Engineer: The target is the Caenorhabditis elegans exosome complex component CSL4 homolog (exos-1): MLAETLVAPGDKVLDAIGEYRMGKGLYEANRRIFASVAGFVNVYGFRDKSDNLVQVIEVRRSEDQLDNELLPFHGAIVTAKVMAVGLRFAKCDIISIGDKVYKKRFSALLPKKKLRPLEPELSEPFKNFVRPNDYILAKVCEDAEIKDKFVLSIAEDELGVVLCRGRFGEPMQKVDWNTVVSTRTGKTEPRKMAKVPQKCTLPTQSVA

The starting antibody Fv is: VH: EVQLVQSGAEVKKPGESLKISCKASGYSFTSYWIGWVRQMPGKGLEWMGIIYPGDSDTNYAGKFKDQVTISADKSISTAYLQWSSLKASDTAMYYCARFTDNYYGYFDLWGQGTLVTVSS VL: DIQMTQSPSSLSASVGDRVTITCRASQSIDSYLNWYQQKPGKAPKLLIYAASSLQSGVPSRFSGSGSGTDFTFTISSLQPEDIATYYCQQEYDTPYTFGQGTKVEIK

Structure prediction before any mutation:
Amino acid sequence: MLAETLVAPGDKVLDAIGEYRMGKGLYEANRRIFASVAGFVNVYGFRDKSDNLVQVIEVRRSEDQLDNELLPFHGAIVTAKVMAVGLRFAKCDIISIGDKVYKKRFSALLPKKKLRPLEPELSEPFKNFVRPNDYILAKVCEDAEIKDKFVLSIAEDELGVVLCRGRFGEPMQKVDWNTVVSTRTGKTEPRKMAKVPQKCTLPTQSVA
Amino acid sequence: EVQLVQSGAEVKKPGESLKISCKASGYSFTSYWIGWVRQMPGKGLEWMGIIYPGDSDTNYAGKFKDQVTISADKSISTAYLQWSSLKASDTAMYYCARFTDNYYGYFDLWGQGTLVTVSS
Amino acid sequence: DIQMTQSPSSLSASVGDRVTITCRASQSIDSYLNWYQQKPGKAPKLLIYAASSLQSGVPSRFSGSGSGTDFTFTISSLQPEDIATYYCQQEYDTPYTFGQGTKVEIK
Repeated sequence: MLAETLVAPGDKVLDAIGEYRMGKGLYEANRRIFASVAGFVNVYGFRDKSDNLVQVIEVRRSEDQLDNELLPFHGAIVTAKVMAVGLRFAKCDIISIGDKVYKKRFSALLPKKKLRPLEPELSEPFKNFVRPNDYILAKVCEDAEIKDKFVLSIAEDELGVVLCRGRFGEPMQKVDWNTVVSTRTGKTEPRKMAKVPQKCTLPTQSVA
Repeated sequence: EVQLVQSGAEVKKPGESLKISCKASGYSFTSYWIGWVRQMPGKGLEWMGIIYPGDSDTNYAGKFKDQVTISADKSISTAYLQWSSLKASDTAMYYCARFTDNYYGYFDLWGQGTLVTVSS
Repeated sequence: DIQMTQSPSSLSASVGDRVTITCRASQSIDSYLNWYQQKPGKAPKLLIYAASSLQSGVPSRFSGSGSGTDFTFTISSLQPEDIATYYCQQEYDTPYTFGQGTKVEIK
């Protein structure tokens, strides 16, 4: 488990940078990626000047984290971790907004009807879109049914899974917008992937 | 009135088929999940599986997958639990229950139960 | 599958006693935990959802608390009509497993 890991200066973060853009708090030595500061590993996405979706890995000091009094707001683009997948909702934790990591996690729900822009009552299993321990790029929505949890959407093409692992804990590589492949077994799995530039695809060999 | 009414008790022999029913009334049948819960004599509750009658989306606990079939007929607001070949170990009380799924899920409405006895 | 373990499996108490039942999950389930009451010969009845939220029409002597893996169900003052078996259930991930139950009796 890479994101949210507490690291000290000199700790190895990755065996190779892969398709991530290297953010602050990291350095490369002998083709390996190390923390240059003490803090938490953070992974997030954003659009660059050319409107390409970019995925960044960084280490953030605890003093760089947002005050948890600054709540996620409607329309915000957040990074969230999928904690569990229920019958009609995935249970998620909001980790960060933009390039800023929250000091605490905010509970959120991802409804099945917010997985795609069309036909919210599709018969497809929820696990074809996201699975536990996936990291997703999502938009915060309003929902009148519940007031004490945030509601997320990944319906837009730019939103969806940005980091996932296969059944053996191995990194998965994006094949297309709805399919990842195991670098270990060669077998495919369905996911709703965030649209990202080809050069920013998740690494294929970054994990033990 | 809002209720789930189950079919009556069954006495069967091993190898026979059986289909028990759970009829809903007083609410929108296609807008809630219906789950099935087994209780073996003197034992606790076991979650068997659940169906969304609106689109027939169905989820089974692993031990019951391929052992039973959960189905629904939305034209008569009725859910079913079905065995193709009963075993003596299927002797139990079977409950259907409505799963209320706002953002927190729970079984808020239960049928009266159907006792199934399988003996040679 | 998430295993739910209740303690104790049975207990006897006097009318007016405070009764406490615990439920432990094999992994964190946040606050996605329900408590049901089943009286002899009857279908179960929901008492508490979301670990601590009291269902409408349920007497206030019933309460629940906890999050993560450890949960507690309490009857503040046991009444004769509370003779039943009590079950916890997680609704965090399918299958939505029940605890094995706790039988409560009057001395």

Where does it sit?

Analyst: Over target loop residues L87 and R88 and nearby strand residues A84, F89 and K91. Numbering is sequential along each chain. All structures and outcomes here are model predictions, so experiments might disagree.

Engineer: The first candidate combines heavy-chain T100->Y with light-chain D30->S and Y92->W. T100 has no steady contact, D30 grazes target S107, and Y92 meets target A84 and K91. Is predicted affinity better?

Analyst: No, about equal, so the parent sequence stays. In a different pose, Y100 grazes target E119, S30 hydrogen-bonds to target E145, and W92 lies against target F89, L109 and I146.

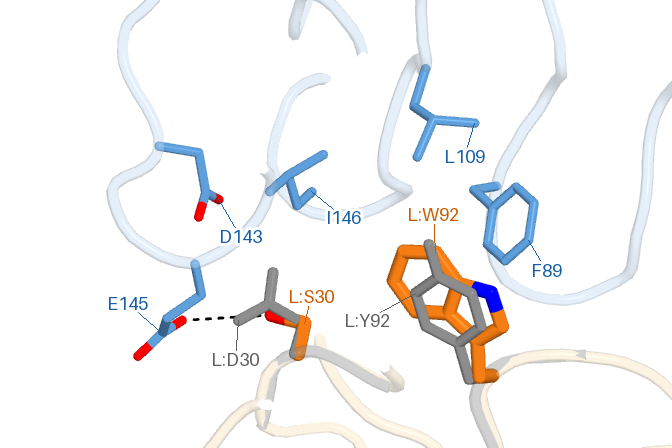
Light-chain Y92->W and D30->S, old side chains gray and new orange, with target F89, L109, E145 and I146 in blue. These views use one predicted model apiece and draw its polar contacts as dashes; some don't hold up in repeat predictions, and the text doesn't count them.

Engineer: Heavy-chain N102 brushes target F89, heavy-chain Y103 covers a patch including target F89 and L109, and light-chain Y96 holds target L87. Is N102->M, Y103->W and Y96->L worth pursuing?

Analyst: No, it is predicted to bind worse. No reliable pose emerges, so contacts cannot explain why.

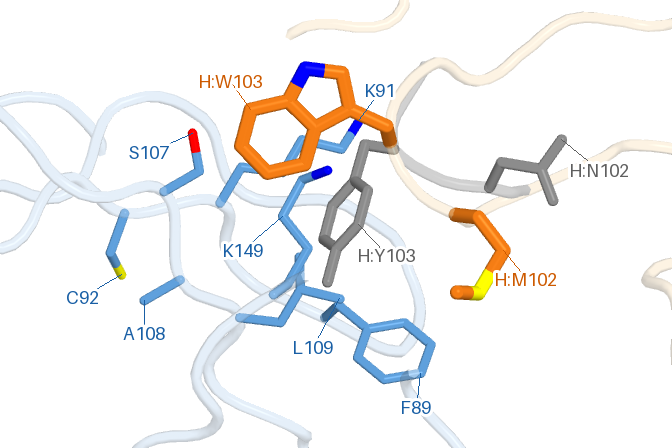
Heavy-chain Y103->W and N102->M, with target F89, K91 and L109.

Engineer: Consider light-chain Y32->D, Y92->L and Y96->F. Y32 and Y92 rest against target K91, and Y96 hydrogen-bonds to the target L87 backbone. Does this raise, lower or preserve binding?

Analyst: It probably lowers predicted binding. The pose changes: D32 pairs with target K113, L92 grazes target R88 and F89, and F96 meets target L87 and R88. Losing the rings around K91 may be the cost.

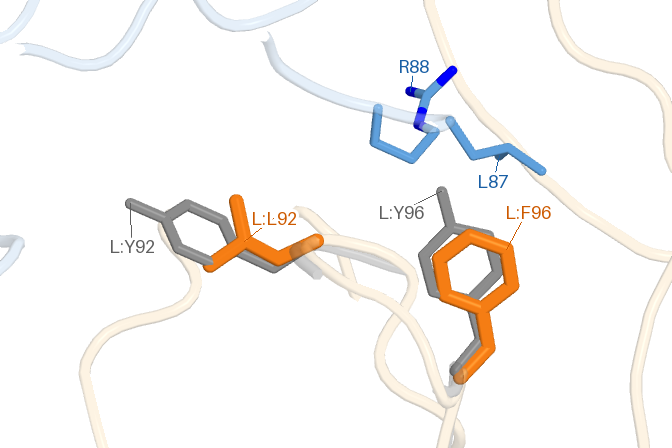
Light-chain Y92->L and Y96->F, with target L87 and R88.

Engineer: Do heavy-chain S31->Y and T100->Y with light-chain D30->S enhance affinity? Only D30 touches the target, faintly, at S107.

Analyst: Yes, predicted affinity is greatly enhanced, and this becomes the parent sequence. Y31 makes no steady contact, while Y100 and S30 merely brush target D148 and M83. The pose shifts, however: heavy-chain D57 pairs with target R88, and heavy-chain Y103 takes over backbone hydrogen bonding to target K91 from the light chain. That rearrangement may explain the gain, though no single mutation is isolated.

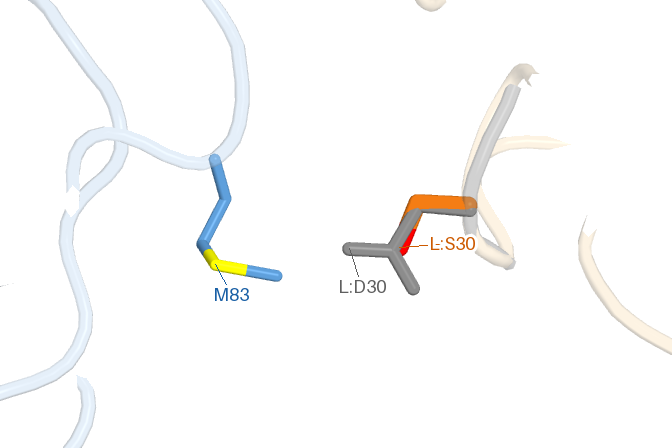
Light-chain D30->S, with target M83.

Engineer: Heavy-chain G105 grazes target K91, and heavy-chain L109 has no steady contact. Do G105->S and L109->Y give better affinity?

Analyst: No, far poorer predicted affinity. Without a dependable pose, the cause is unclear.

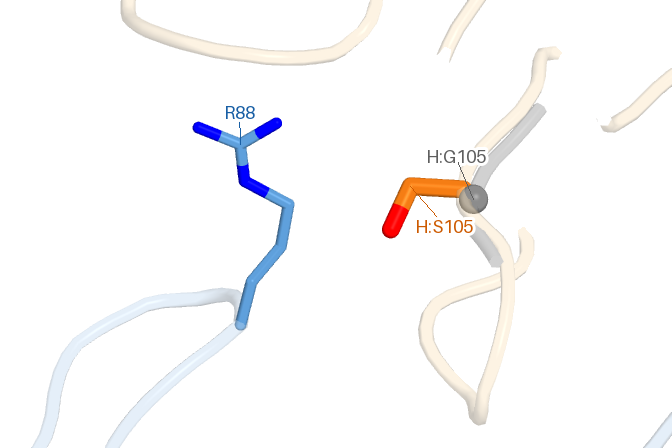
Heavy-chain G105->S, with target R88.

Engineer: Is a candidate with heavy-chain Y31->S and D101->E plus light-chain D93->E worth pursuing? Of these, only D101 has a steady partner, target F89.

Analyst: Yes, it is predicted to bind better, and all three carry forward. E101 lies along target L87, R88 and F89, hydrogen-bonding to the backbone of the first two. Glutamate's extra methylene plausibly brings its carboxylate within reach. The other two positions still lack steady contacts.

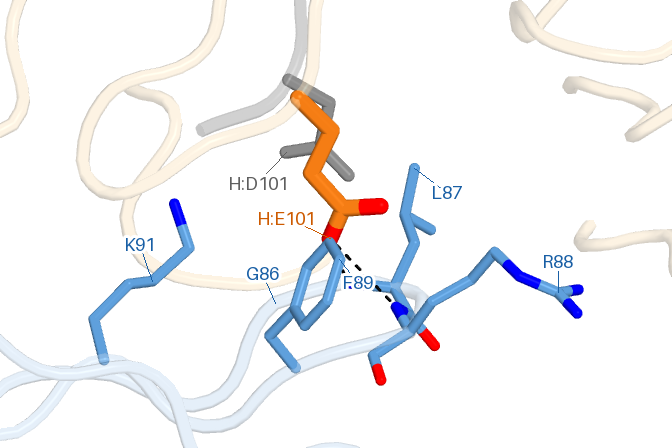
Heavy-chain D101->E, with target L87, R88 and F89.

Engineer: Consider heavy-chain G54->R, at a position with no steady contact. What happens to binding?

Analyst: Predicted binding is preserved, and the parent sequence stays. R54 forms a salt bridge with target E145, perhaps too exposed to water to add much.

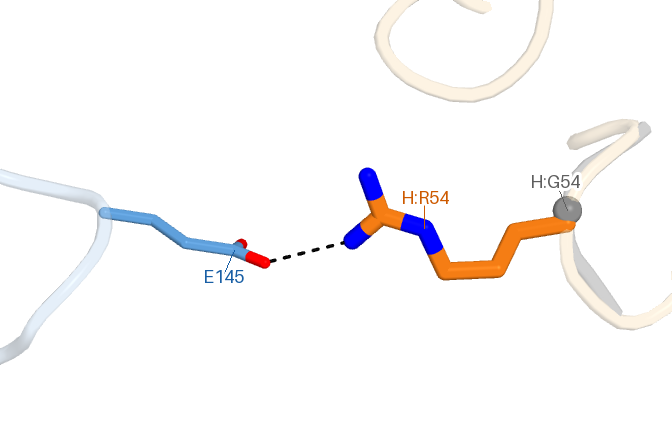
Heavy-chain G54->R, with target E145.

Engineer: On this parent sequence, do heavy-chain G105->S and L109->Y enhance affinity? G105 still grazes target K91, and L109 remains unengaged.

Analyst: No, predicted affinity is comparable, so neither is kept. S105 hydrogen-bonds to K91 and heavy-chain E101 to the target F89 backbone, but heavy-chain N102 loses its bond to target D148, possibly offsetting them. This pair fares far worse on the earlier parent sequence, so context matters.

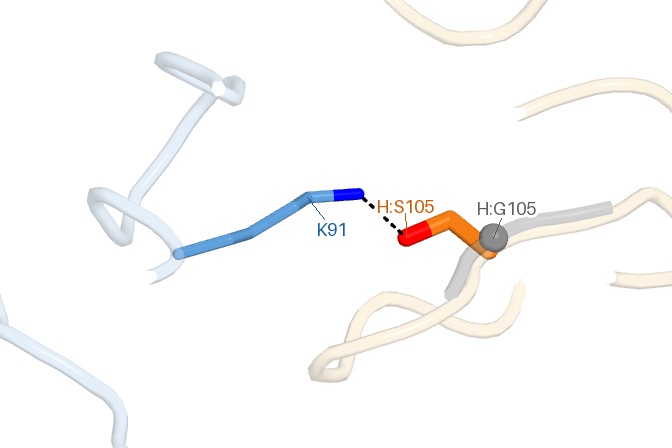
Heavy-chain G105->S, with target K91.

Engineer: Heavy-chain W33 presses against target L87 and R88. Does W33->I give better affinity?

Analyst: No, about equal in the prediction, and W33 stays. Isoleucine touches both residues too, suggesting the ring is dispensable. Target R88 trades salt bridges with heavy-chain D55 and D57 for hydrogen bonds with heavy-chain S31 and Y52.

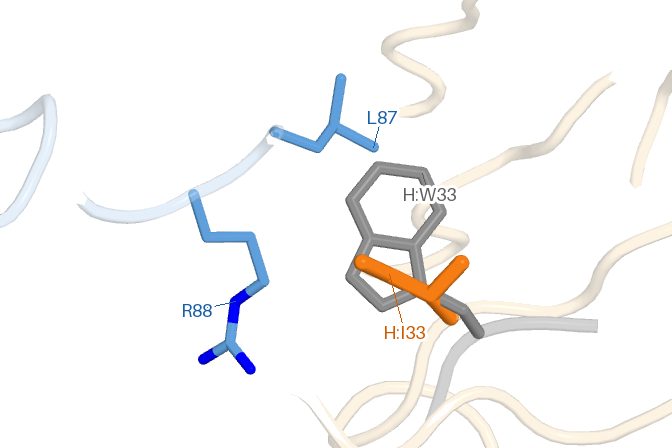
Heavy-chain W33->I, with target L87 and R88.

Engineer: Are heavy-chain G105->N and L109->Y with light-chain S28->D worth pursuing? Only G105 reaches the target, barely, at K91.

Analyst: Not for binding, which is predicted to be unchanged. N105 hydrogen-bonds to target K91, but that lysine loses its salt bridge with light-chain E91 and its backbone bond with heavy-chain Y103. It seems simply to exchange partners.

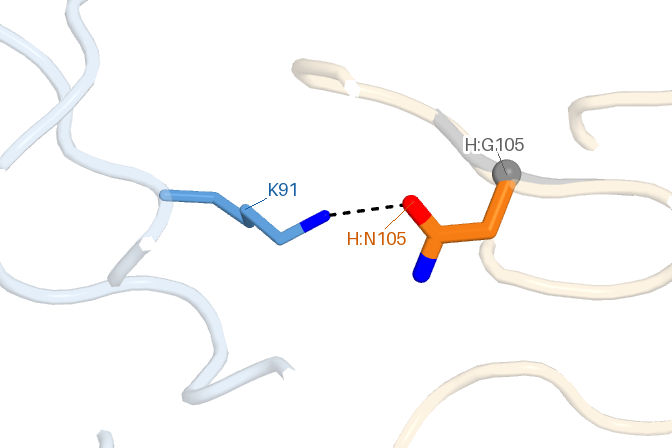
Heavy-chain G105->N, with target K91.

Engineer: Consider heavy-chain E101->D and G105->S with light-chain E93->D. E101 grips the target L87 and R88 backbone, G105 skims target K91, and E93 has no steady partner. Does binding rise, fall or hold?

Analyst: Predicted binding falls sharply. D101 only brushes the loop, S105 only brushes K91, and D93 stays unengaged. The lost hydrogen bonds suggest aspartate is too short, although the mutations come together.

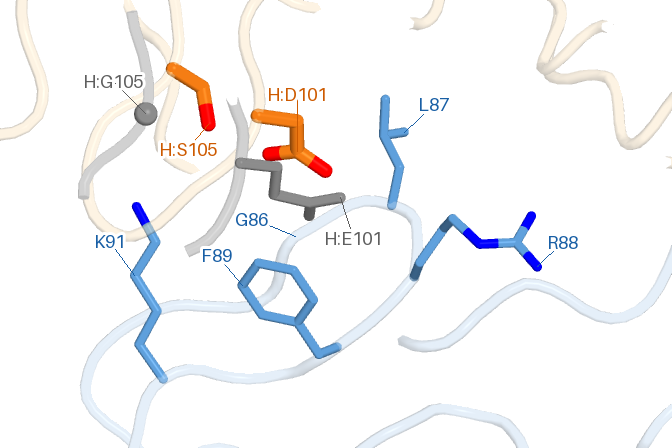
Heavy-chain E101->D and G105->S, with target L87, R88, F89 and K91.

Engineer: Do heavy-chain Y104->F and G105->S with light-chain S28->D enhance affinity? Y104 and G105 lightly touch target K91, while S28 has no steady contact.

Analyst: Yes, predicted affinity is enhanced, making this the parent sequence. S105 hydrogen-bonds to K91, F104 still grazes it, and D28 is unengaged, while heavy-chain D57 loses its salt bridge to target R88. Serine's hydroxyl may help, but earlier candidates carrying it show no gain, so its companions probably matter.

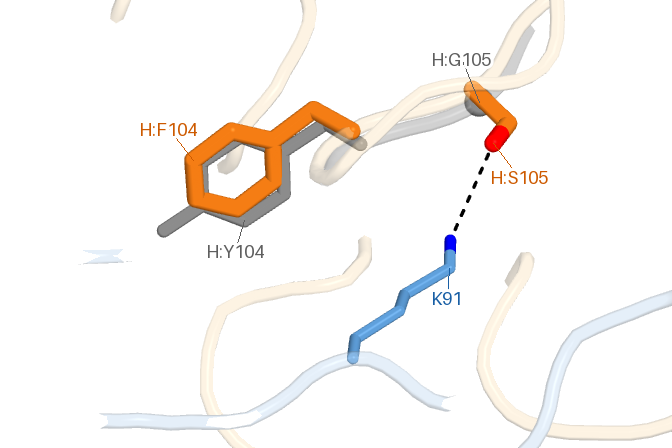
Heavy-chain G105->S and Y104->F, with target K91.

Engineer: Heavy-chain I50 sits against target L87. Does I50->V give better affinity?

Analyst: No, predicted affinity is about equal, and I50 stays. Valine keeps the contact, so one methyl group appears expendable.

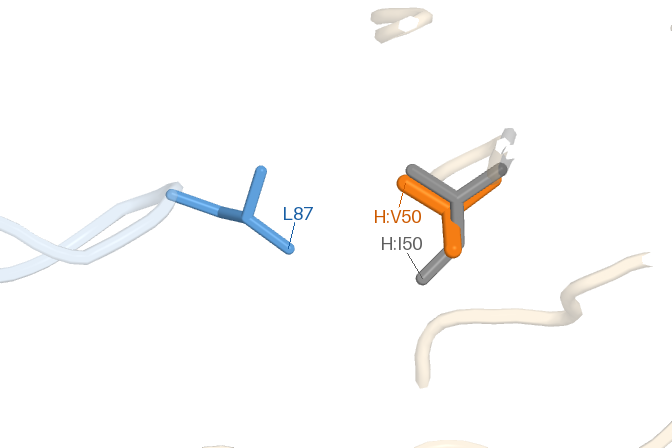
Heavy-chain I50->V, with target L87.

Engineer: Is heavy-chain I50->W with light-chain E91->D worth pursuing? That alters both the target L87 contact and a salt bridge to target K91.

Analyst: No, it is predicted to bind far worse, with no trustworthy pose. Tryptophan might crowd L87, or aspartate might fall short of K91, but these cannot be separated.

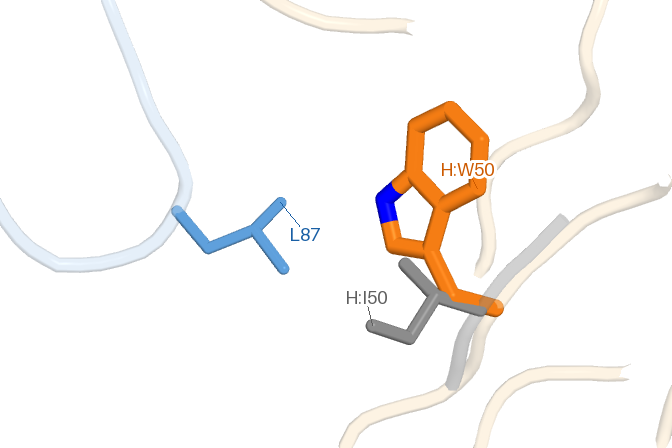
Heavy-chain I50->W, with target L87.

Engineer: Consider heavy-chain L109->Y alone, where leucine has no steady contact. Does it raise, lower or preserve binding?

Analyst: It slightly lowers predicted binding. Tyrosine finds no partner either, so contacts leave this unexplained.

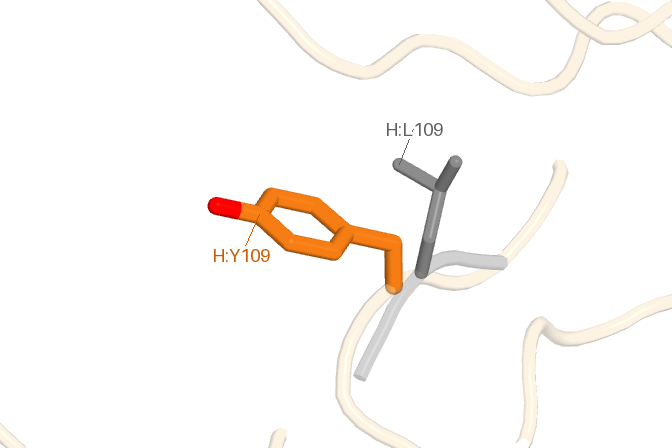
Heavy-chain L109->Y, with no target residue near enough to draw.

Engineer: Which candidate is best overall?

Analyst: The one carrying heavy-chain T100->Y, D101->E, Y104->F and G105->S with light-chain S28->D, D30->S and D93->E. Its interface is confidently modelled, and it is predicted to bind far better than the start: VH: EVQLVQSGAEVKKPGESLKISCKASGYSFTSYWIGWVRQMPGKGLEWMGIIYPGDSDTNYAGKFKDQVTISADKSISTAYLQWSSLKASDTAMYYCARFYENYFSYFDLWGQGTLVTVSS VL: DIQMTQSPSSLSASVGDRVTITCRASQDISSYLNWYQQKPGKAPKLLIYAASSLQSGVPSRFSGSGSGTDFTFTISSLQPEDIATYYCQQEYETPYTFGQGTKVEIK

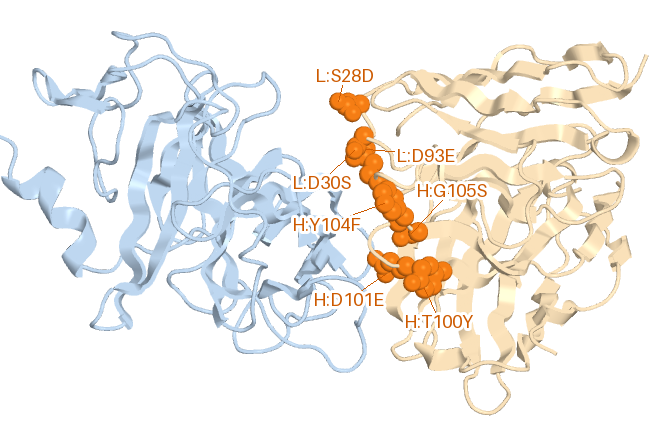
The final complex, target pale blue and binder pale orange, with side chains that differ from the start as orange spheres.

Engineer: What does this target want from a binder?

Analyst: The predictions favor a largely hydrophobic pocket for target L87, including heavy-chain W33, I50 and F99 and light-chain Y96. Isoleucine at 33 or valine at 50 is tolerated. They favor glutamate at heavy-chain 101 to reach the target backbone from L87 to F89, with acidic heavy-chain D55 pairing with target R88.

Around target K91, they favor the rings of heavy-chain Y103 and light-chain Y32, the charge of light-chain E91 and, depending on context, serine at heavy-chain 105. Light-chain Y92 covers target A84 and P132.

They disfavor tyrosine at heavy-chain 109 slightly, and probably stripping the light-chain tyrosines together. Clearer losses come with combinations that shorten either interface glutamate or put tryptophan at heavy-chain 50 or 103. An extra salt bridge or hydrogen bond alone does not assure better predicted binding.